# A minibinder against a RuvC-like resolvase, side chain by side chain

Let's begin with an arginine. It sat on a helix of our target, a RuvC-like resolvase from Caudoviricetes, and offered a binder both a charged tip and a long hydrocarbon stem. Nearby ran a loop of mostly hydrophobic residues, with a glutamate among them.

The target sequence: MTLTSLAVGLDLSLTAAGVASFEVFDDGPPIGTARTFGRKGKKGEPLYMRVSRIQQLHDQIIKRVFSLERLPDIAFIESPAQGQTTGSHHDRSWLWGKVVDTLLEETIPVVEVTPQKAKKYATGKGNASKSEVMAAMIRRHLDVEILDDNQSDALALAAMASRFRGYPVEKTISKASLEAMDGIEVG

The starting design, a helical minibinder of 68 residues: ISARKIEFLQIIIDVLAPEMTDGERAEAESLYARARDDDDRDAYRRAMALLQRRADLDEAEDRRRNGL

A model of the two together, with the target as the first chain:
Amino acid sequence: MTLTSLAVGLDLSLTAAGVASFEVFDDGPPIGTARTFGRKGKKGEPLYMRVSRIQQLHDQIIKRVFSLERLPDIAFIESPAQGQTTGSHHDRSWLWGKVVDTLLEETIPVVEVTPQKAKKYATGKGNASKSEVMAAMIRRHLDVEILDDNQSDALALAAMASRFRGYPVEKTISKASLEAMDGIEVG
Amino acid sequence: ISARKIEFLQIIIDVLAPEMTDGERAEAESLYARARDDDDRDAYRRAMALLQRRADLDEAEDRRRNGL
């Protein structure tokens, strides 16, 4: 049994960042994992504590990603929110940038995916609710321990990443879900 | 049987429950209780098999309605 593909999906958030992976082997079923990292912030946290939280979370995510069987062949990451200027959105975008920078420094390709495309991949509908995405991903991947909606969102991204590399992890997939892959390019 | 596996088993039961028969639900809950309370690995395996069969039936019904 030889590992042929390792794809990672990232749904970054300060409070509940989802980190998922799919490993595909030359003989045997794919293996998926999903984990959540993060903590609630405190109101009025000074800058140095916000920086520390971001750095610690980045290190946890990177440690998880680099503890896999090998370096990922590719990572799919959910796009940051556009047009937001609040402090909490700044810190989320900061975390996002740090993680992307670390992955690119290791020459891991990173692909951005809109929330609408990830939802469409999971459910066939770009406007699906978080609970609809979670139920769909659980039904699709009963062999992956999906414990919350952040994990299901990340797993959808990992599944998309694996398919993008030519290693689909679904036994079957609807045309509507597959259409979510249209137009995805390495940026 | 890890706490993570037991938590996930409960989540699967909750997700599939709306489509399950009363018999399936009763059996799944009984197997879940044995896995959780008695560390019964056979009950865990049987619960997962039952839930996989339910998920497969739901998928087949969905394909039939949508003409797939």
């Amino acid at each position: 049994m030889t590992l042929t593909s390792l794809a990672v999906g990232l749904d970054l958030s300060l409070t509940a960042a989802g980190v998922a992976s799919f490993e595909v082997f030359d003989d045997g079923p794919p293996i998926g994992t999903a984990r959540t990292f993060g903590r609630k912030g405190k109101k009025g946290e000074p800058l140095y504590m916000r920086v520390s939280r971001i750095q610690q979370l980045h290190d946890q995510i990177i440690k998880r990603v680099f503890s896999l069987e090998r370096l990922p062949d590719i990572a799919f990451i959910e796009s940051p929110a556009q047009g937001q200027t609040t402090g909490s959105h700044h810190d989320r975008s900061w975390l996002w940038g740090k993680v992307v920078d670390t992955l690119l420094e290791e020459t891991i390709p990173v692909v951005e995916v809109t929330p609408q495309k990830a939802k469409k991949y999971a459910t066939g509908k770009g406007n699906a609710s978080k609970s609809e995405v979670m139920a769909a991903m659980i039904r699709r991947h009963l062999d992956v321990e999906i414990l919350d909606d952040n994990q299901s969102d990340a797993l959808a991204l990992a599944a998309m990443a694996s398919r993008f590399r030519g290693y689909p992890v679904e036994k079957t997939i609807s045309k509507a879900s597959l259409e979510a892959m249209d137009g995805i390019e390495v940026g | 049987i890890s706490a993570r596996k037991i938590e996930f088993l409960q989540i699967i039961i909750d997700v599939l429950a709306p489509e399950m028969t009363d018999g399936e639900r009763a059996e799944a809950e009984s197997l879940y209780a044995r896995a959780r309370d008695d560390d019964d690995r056979d009950a865990y395996r049987r619960a997962m098999a039952l839930l996989q069969r339910r998920a497969d039936l739901d998928e087949a019904e969905d394909r039939r309605r949508n003409g797939l």

The structures were computed, and every effect on binding was a judgment drawn from a model's assessment of the predicted interface, with nothing measured.

Our arginine was the target's Arg139, and the loop ran from its Leu142 to Leu147. The binder laid its first helix across both, with support from its third. Each mutant was made from, and compared with, the best design so far, which I'll call the template.

## Along the target's loop

We start on the binder's first helix, with Glu7 to Ile. This mutant ranked about level with the template and was not kept. Glutamate had rested against the target's Leu147, whereas isoleucine, although more hydrophobic, only grazed it. The binder's Arg4 also lost a hydrogen bond to the backbone of target Ala34, and its Phe8 lost touch with target Ile138, at no evident net cost.

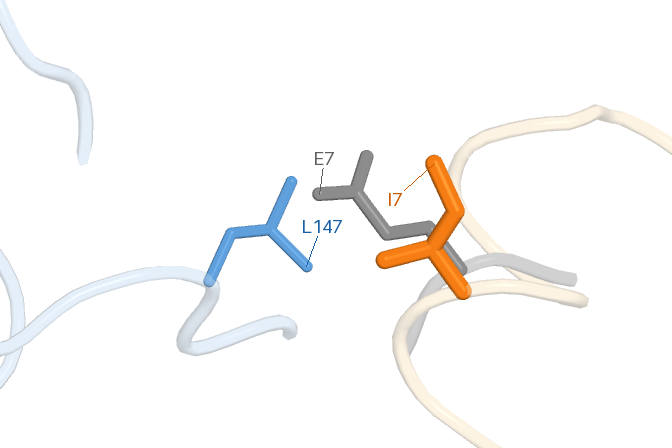
Glu7 to Ile beside target Leu147, with the old side chain in gray, the new one in orange and the target's residues in blue. Dashes in these pictures mark polar contacts in a single prediction; the description keeps to bonds found in a majority of the models.

Changing the binder's Lys5 to Tyr was predicted to weaken binding. Lysine had formed a salt bridge with the target's Glu145, and with tyrosine the binder could not be placed reliably. A neutral ring cannot replace that charge pairing, which may explain the loss.

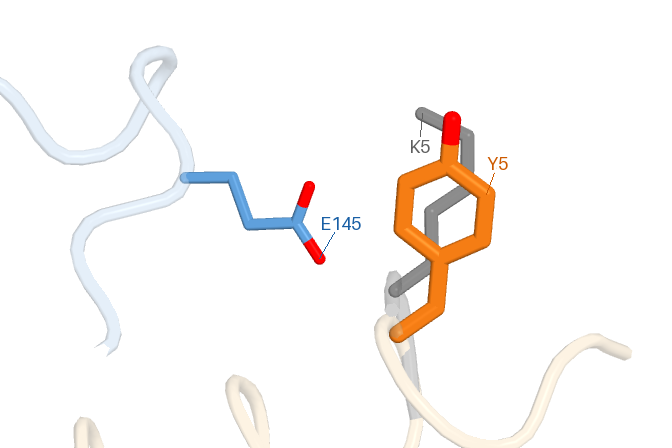
Lys5 to Tyr, shown with target Glu145.

One turn along the helix, Phe8 to Gln ranked far lower. The phenylalanine ring had nestled among the target's Ile138, Leu142, Val144, Glu145, Ile146 and Leu147. The mutant's pose was uncertain, but a flexible, polar amide was plausibly a poor substitute for a ring on this largely hydrophobic patch.

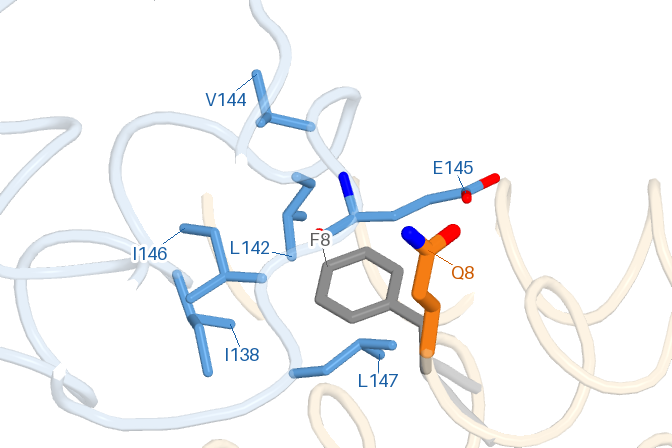
Phe8 to Gln, laid onto the template's pose, with target Ile138, Leu142 and Val144 through Leu147.

## Where the third helix met Leu142

On the binder's third helix, Gln52 to Phe was predicted to weaken binding greatly. Glutamine had leaned against the target's Leu142, and the mutant gave no trustworthy arrangement. A leucine might seem to invite a hydrophobic partner, but perhaps the rigid ring did not fit.

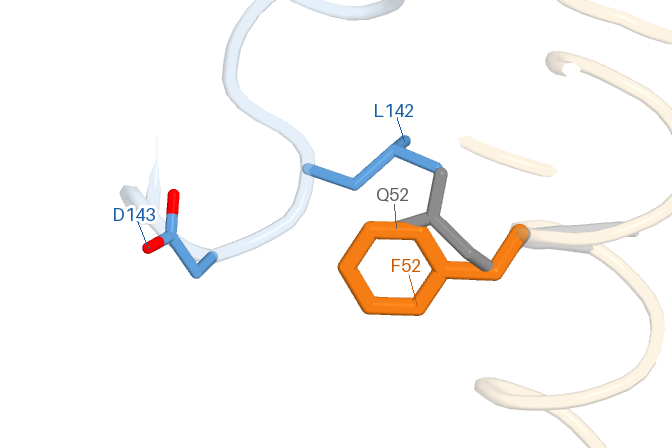
Gln52 to Phe, overlaid on the template's pose, near target Leu142 and Asp143.

What about Gln52 to Leu? It also ranked far lower, and no dependable pose replaced the old contact with target Leu142. Leucine is close to glutamine in size, so bulk alone seemed an insufficient explanation.

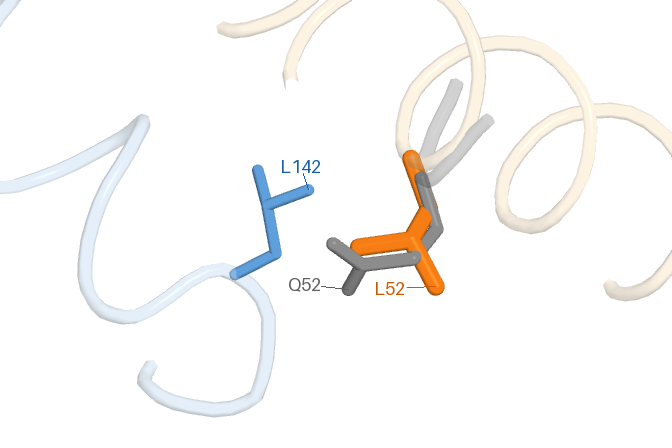
Gln52 to Leu beside target Leu142.

Then came Gln52 to Trp, which fell far below the template as well. Again the model could not settle how the binder met target Leu142. Taken together, these hydrophobic replacements suggested that glutamine's polarity, or its slender stem, mattered here. Gln52 stayed.

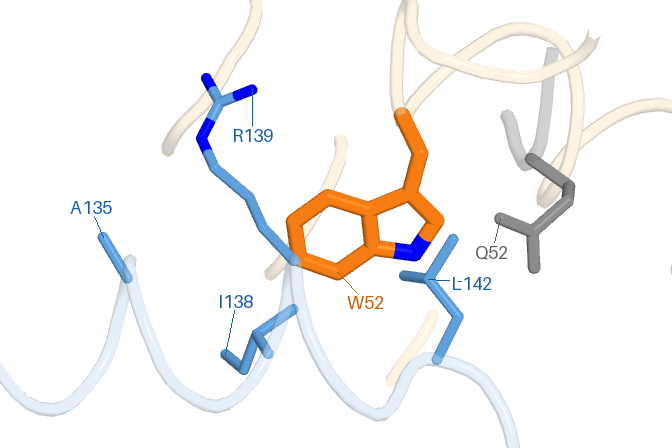
Gln52 to Trp, placed on the template's pose, with target Ala135, Ile138, Arg139 and Leu142.

## The first helix, between Arg139 and Leu147

Back on the binder's first helix, Glu19 to Ile ranked lower. Both side chains merely brushed the target's Arg139, so that contact explained little. Farther away, binder Arg4 stopped resting on target Arg35, and binder Phe8 drew away from target Ile138, possibly reflecting a small shift of the helix.

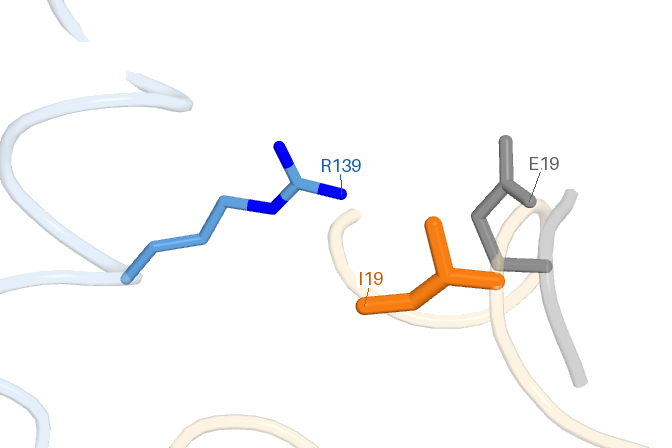
Glu19 to Ile, shown with target Arg139.

The change of binder Ile11 to Leu was predicted to strengthen binding, and this mutant became the template. Both isomers lay against the target's Leu147, while binder Arg4 lost its close contact with target Arg35, so the contacts did not account for the gain. Leucine branches farther from the backbone and generally suits a helix better, either of which might have helped.

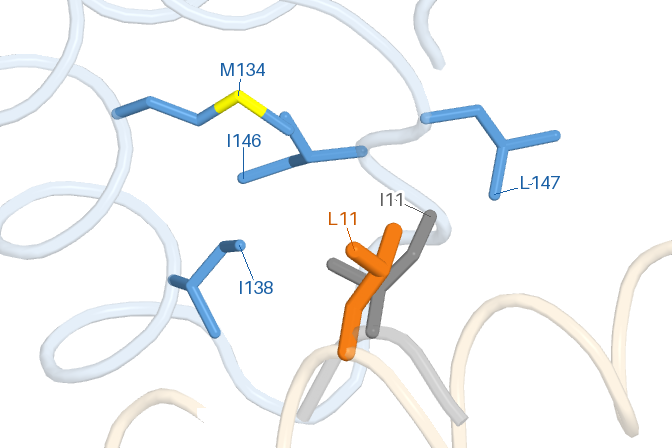
Ile11 to Leu among target Met134, Ile138, Ile146 and Leu147.

With Leu11 in place, binder Leu16 to Phe ranked far lower. Leucine had lain along the target's Arg139, whose stem can serve as a hydrophobic surface. The mutant could not be positioned with confidence, and the larger ring may have crowded that spot.

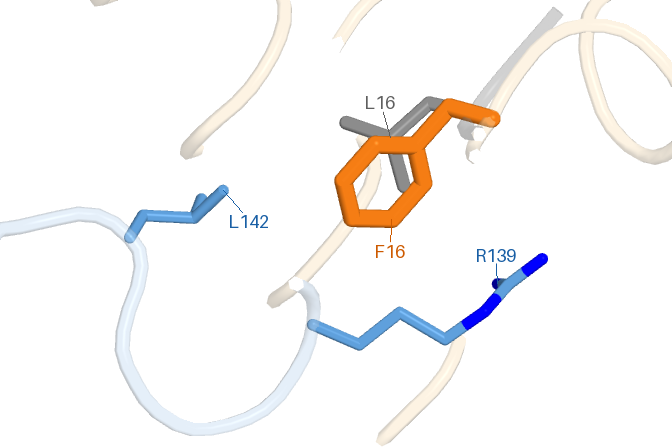
Leu16 to Phe near target Arg139 and Leu142.

Near the start of the same helix, Arg4 to His left predicted binding essentially unchanged and was not adopted. Arginine had made a salt bridge with target Glu145 and touched Leu147, but it also sat near the like charge of target Arg35. Histidine kept only the Leu147 contact. Losing an attraction and a repulsion together may have evened out.

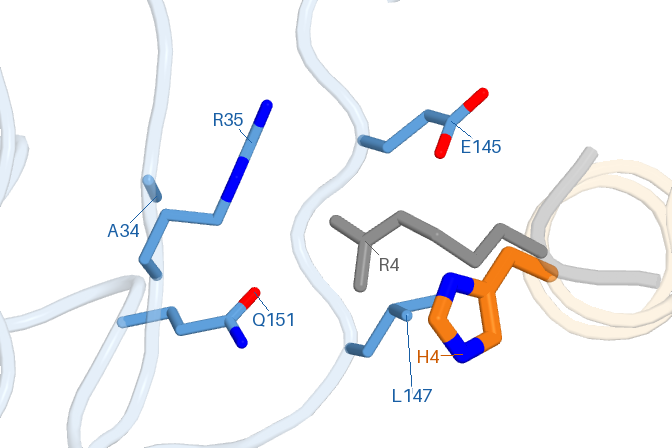
Arg4 to His with target Ala34, Arg35, Glu145, Leu147 and Gln151.

For binder Leu16 to Gln, the prediction was much weaker binding. Where leucine had rested on target Arg139, there was now no reliable geometry to inspect. Since both a larger ring and a polar side chain had fared badly, this position appeared to need leucine's shape as well as its hydrophobicity.

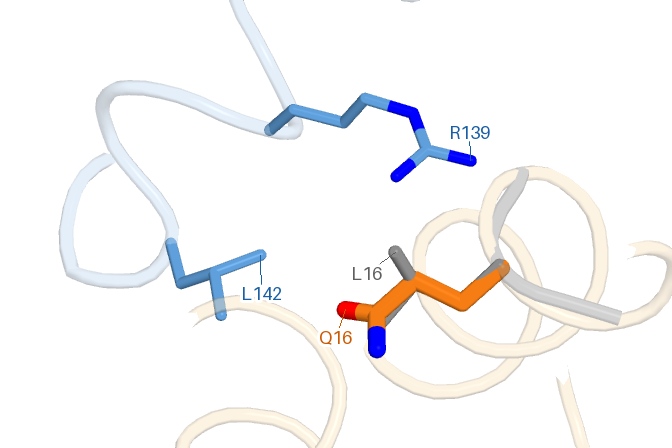
Leu16 to Gln, superimposed on the template's pose, beside target Arg139 and Leu142.

## The middle of the site and its flanks

At the center of the binder's contact face, Phe8 to His ranked higher, and it joined Leu11 in the template. Phenylalanine had spread across target Ile138 and the loop. Histidine touched less, lying against target Glu145, but it made a hydrogen bond to the backbone of target Val144. Recall that glutamine, which can also form hydrogen bonds, had ranked far lower here. A reasonable inference was that the site favored a flat ring, and that histidine's ring also held a polar group where the backbone could use it.

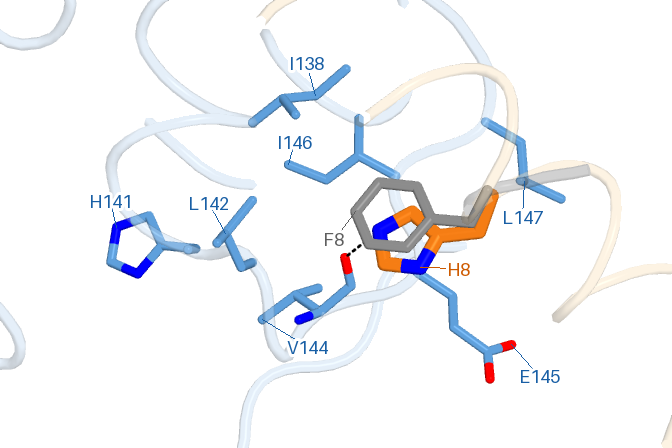
Phe8 to His with target Ile138, His141, Leu142 and Val144 through Leu147.

On this template, binder Arg4 to Gln made no appreciable difference to the ranking, so arginine stayed. Glutamine still touched target Leu147, but gave up the salt bridge to Glu145 and the contact with the like-charged Arg35. As with histidine at this position, the salt bridge looked dispensable when the nearby repulsion went with it.

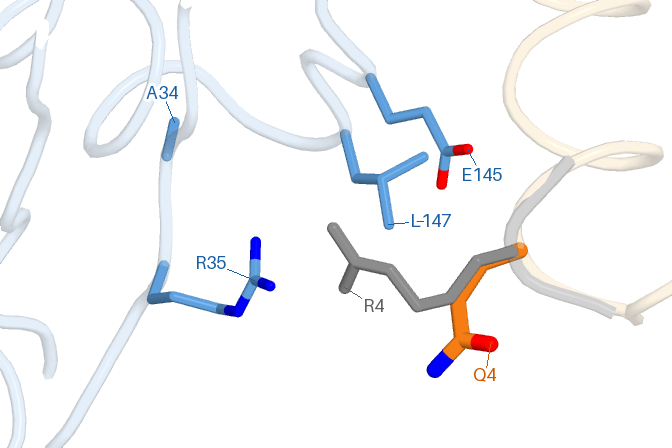
Arg4 to Gln near target Ala34, Arg35, Glu145 and Leu147.

Changing the binder's Leu11 to Ala was predicted to weaken binding. In this template leucine reached both Met134 and Leu147 of the target, whereas alanine only skimmed Ile138 and Ile146. Binder His8 gained a hydrogen bond to the backbone of target Leu142 and settled against Val144, but that apparently could not make up for the lost hydrophobic bulk. Leucine was retained.

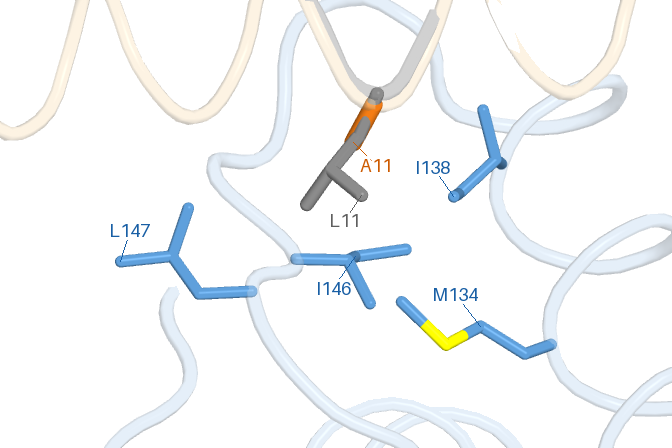
Leu11 to Ala among target Met134, Ile138, Ile146 and Leu147.

Farther along the first helix, Glu19 to Arg ranked about the same as the template and was not carried forward. Glutamate had been at the fringe of target Arg139, and the new arginine found no consistent partner, although binder Ile12 picked up a contact with target Ile138. With the charge reversal tolerated and isoleucine disfavored, this position may have preferred a polar, helix-friendly residue of either charge.

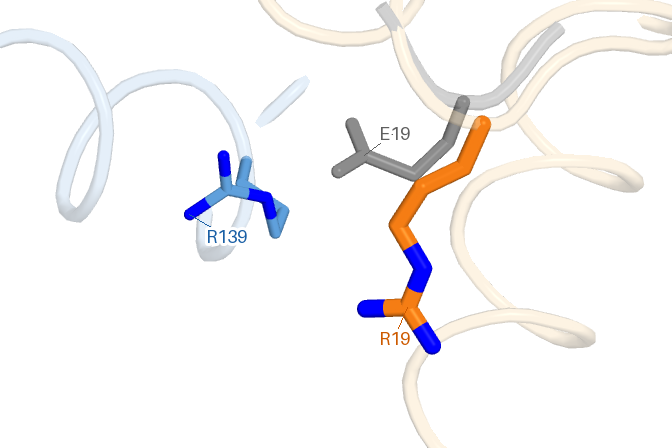
Glu19 to Arg, shown with target Arg139.

## The interface as a whole

The best design overall carried Ile11 to Leu and Phe8 to His. It ranked far higher than the starting design, and its interface was predicted with confidence.

Its sequence: ISARKIEHLQLIIDVLAPEMTDGERAEAESLYARARDDDDRDAYRRAMALLQRRADLDEAEDRRRNGL

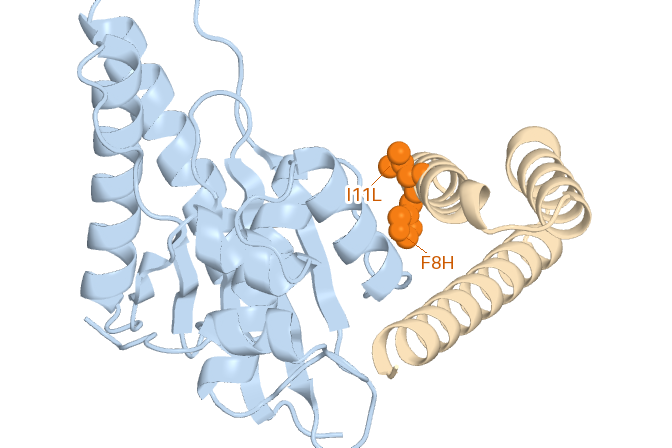
The whole final complex, with the target in pale blue, the binder in pale orange and the side chains that differ from the start as orange spheres.

So what did this target want? At binder position 8, the predictions favored a ring, best of all a histidine that hydrogen-bonded to the backbone of target Val144. At position 11 they favored leucine, which spanned target Met134 and Leu147. They also favored keeping Leu16 against target Arg139, Gln52 against target Leu142, and the positive Lys5 paired with target Glu145.

Other contacts were modelled but never tested. Binder Ile12 met target Leu142, and binder Val15 lay against target Ala135, Ile138 and Arg139, with a backbone hydrogen bond to that arginine. From the third helix, Asp58 formed a salt bridge with target Arg139, and Glu59 a hydrogen bond with target Thr172.

Binder positions 4 and 7 tolerated the changes tried, and position 19 accepted either charge, though not isoleucine. The predictions argued against tyrosine at 5, glutamine at 8, alanine at 11, a bulkier or polar residue at 16, and hydrophobic replacements at 52. Even on this largely hydrophobic site, they favored closely fitting leucines and well-placed polar groups over added hydrophobic bulk.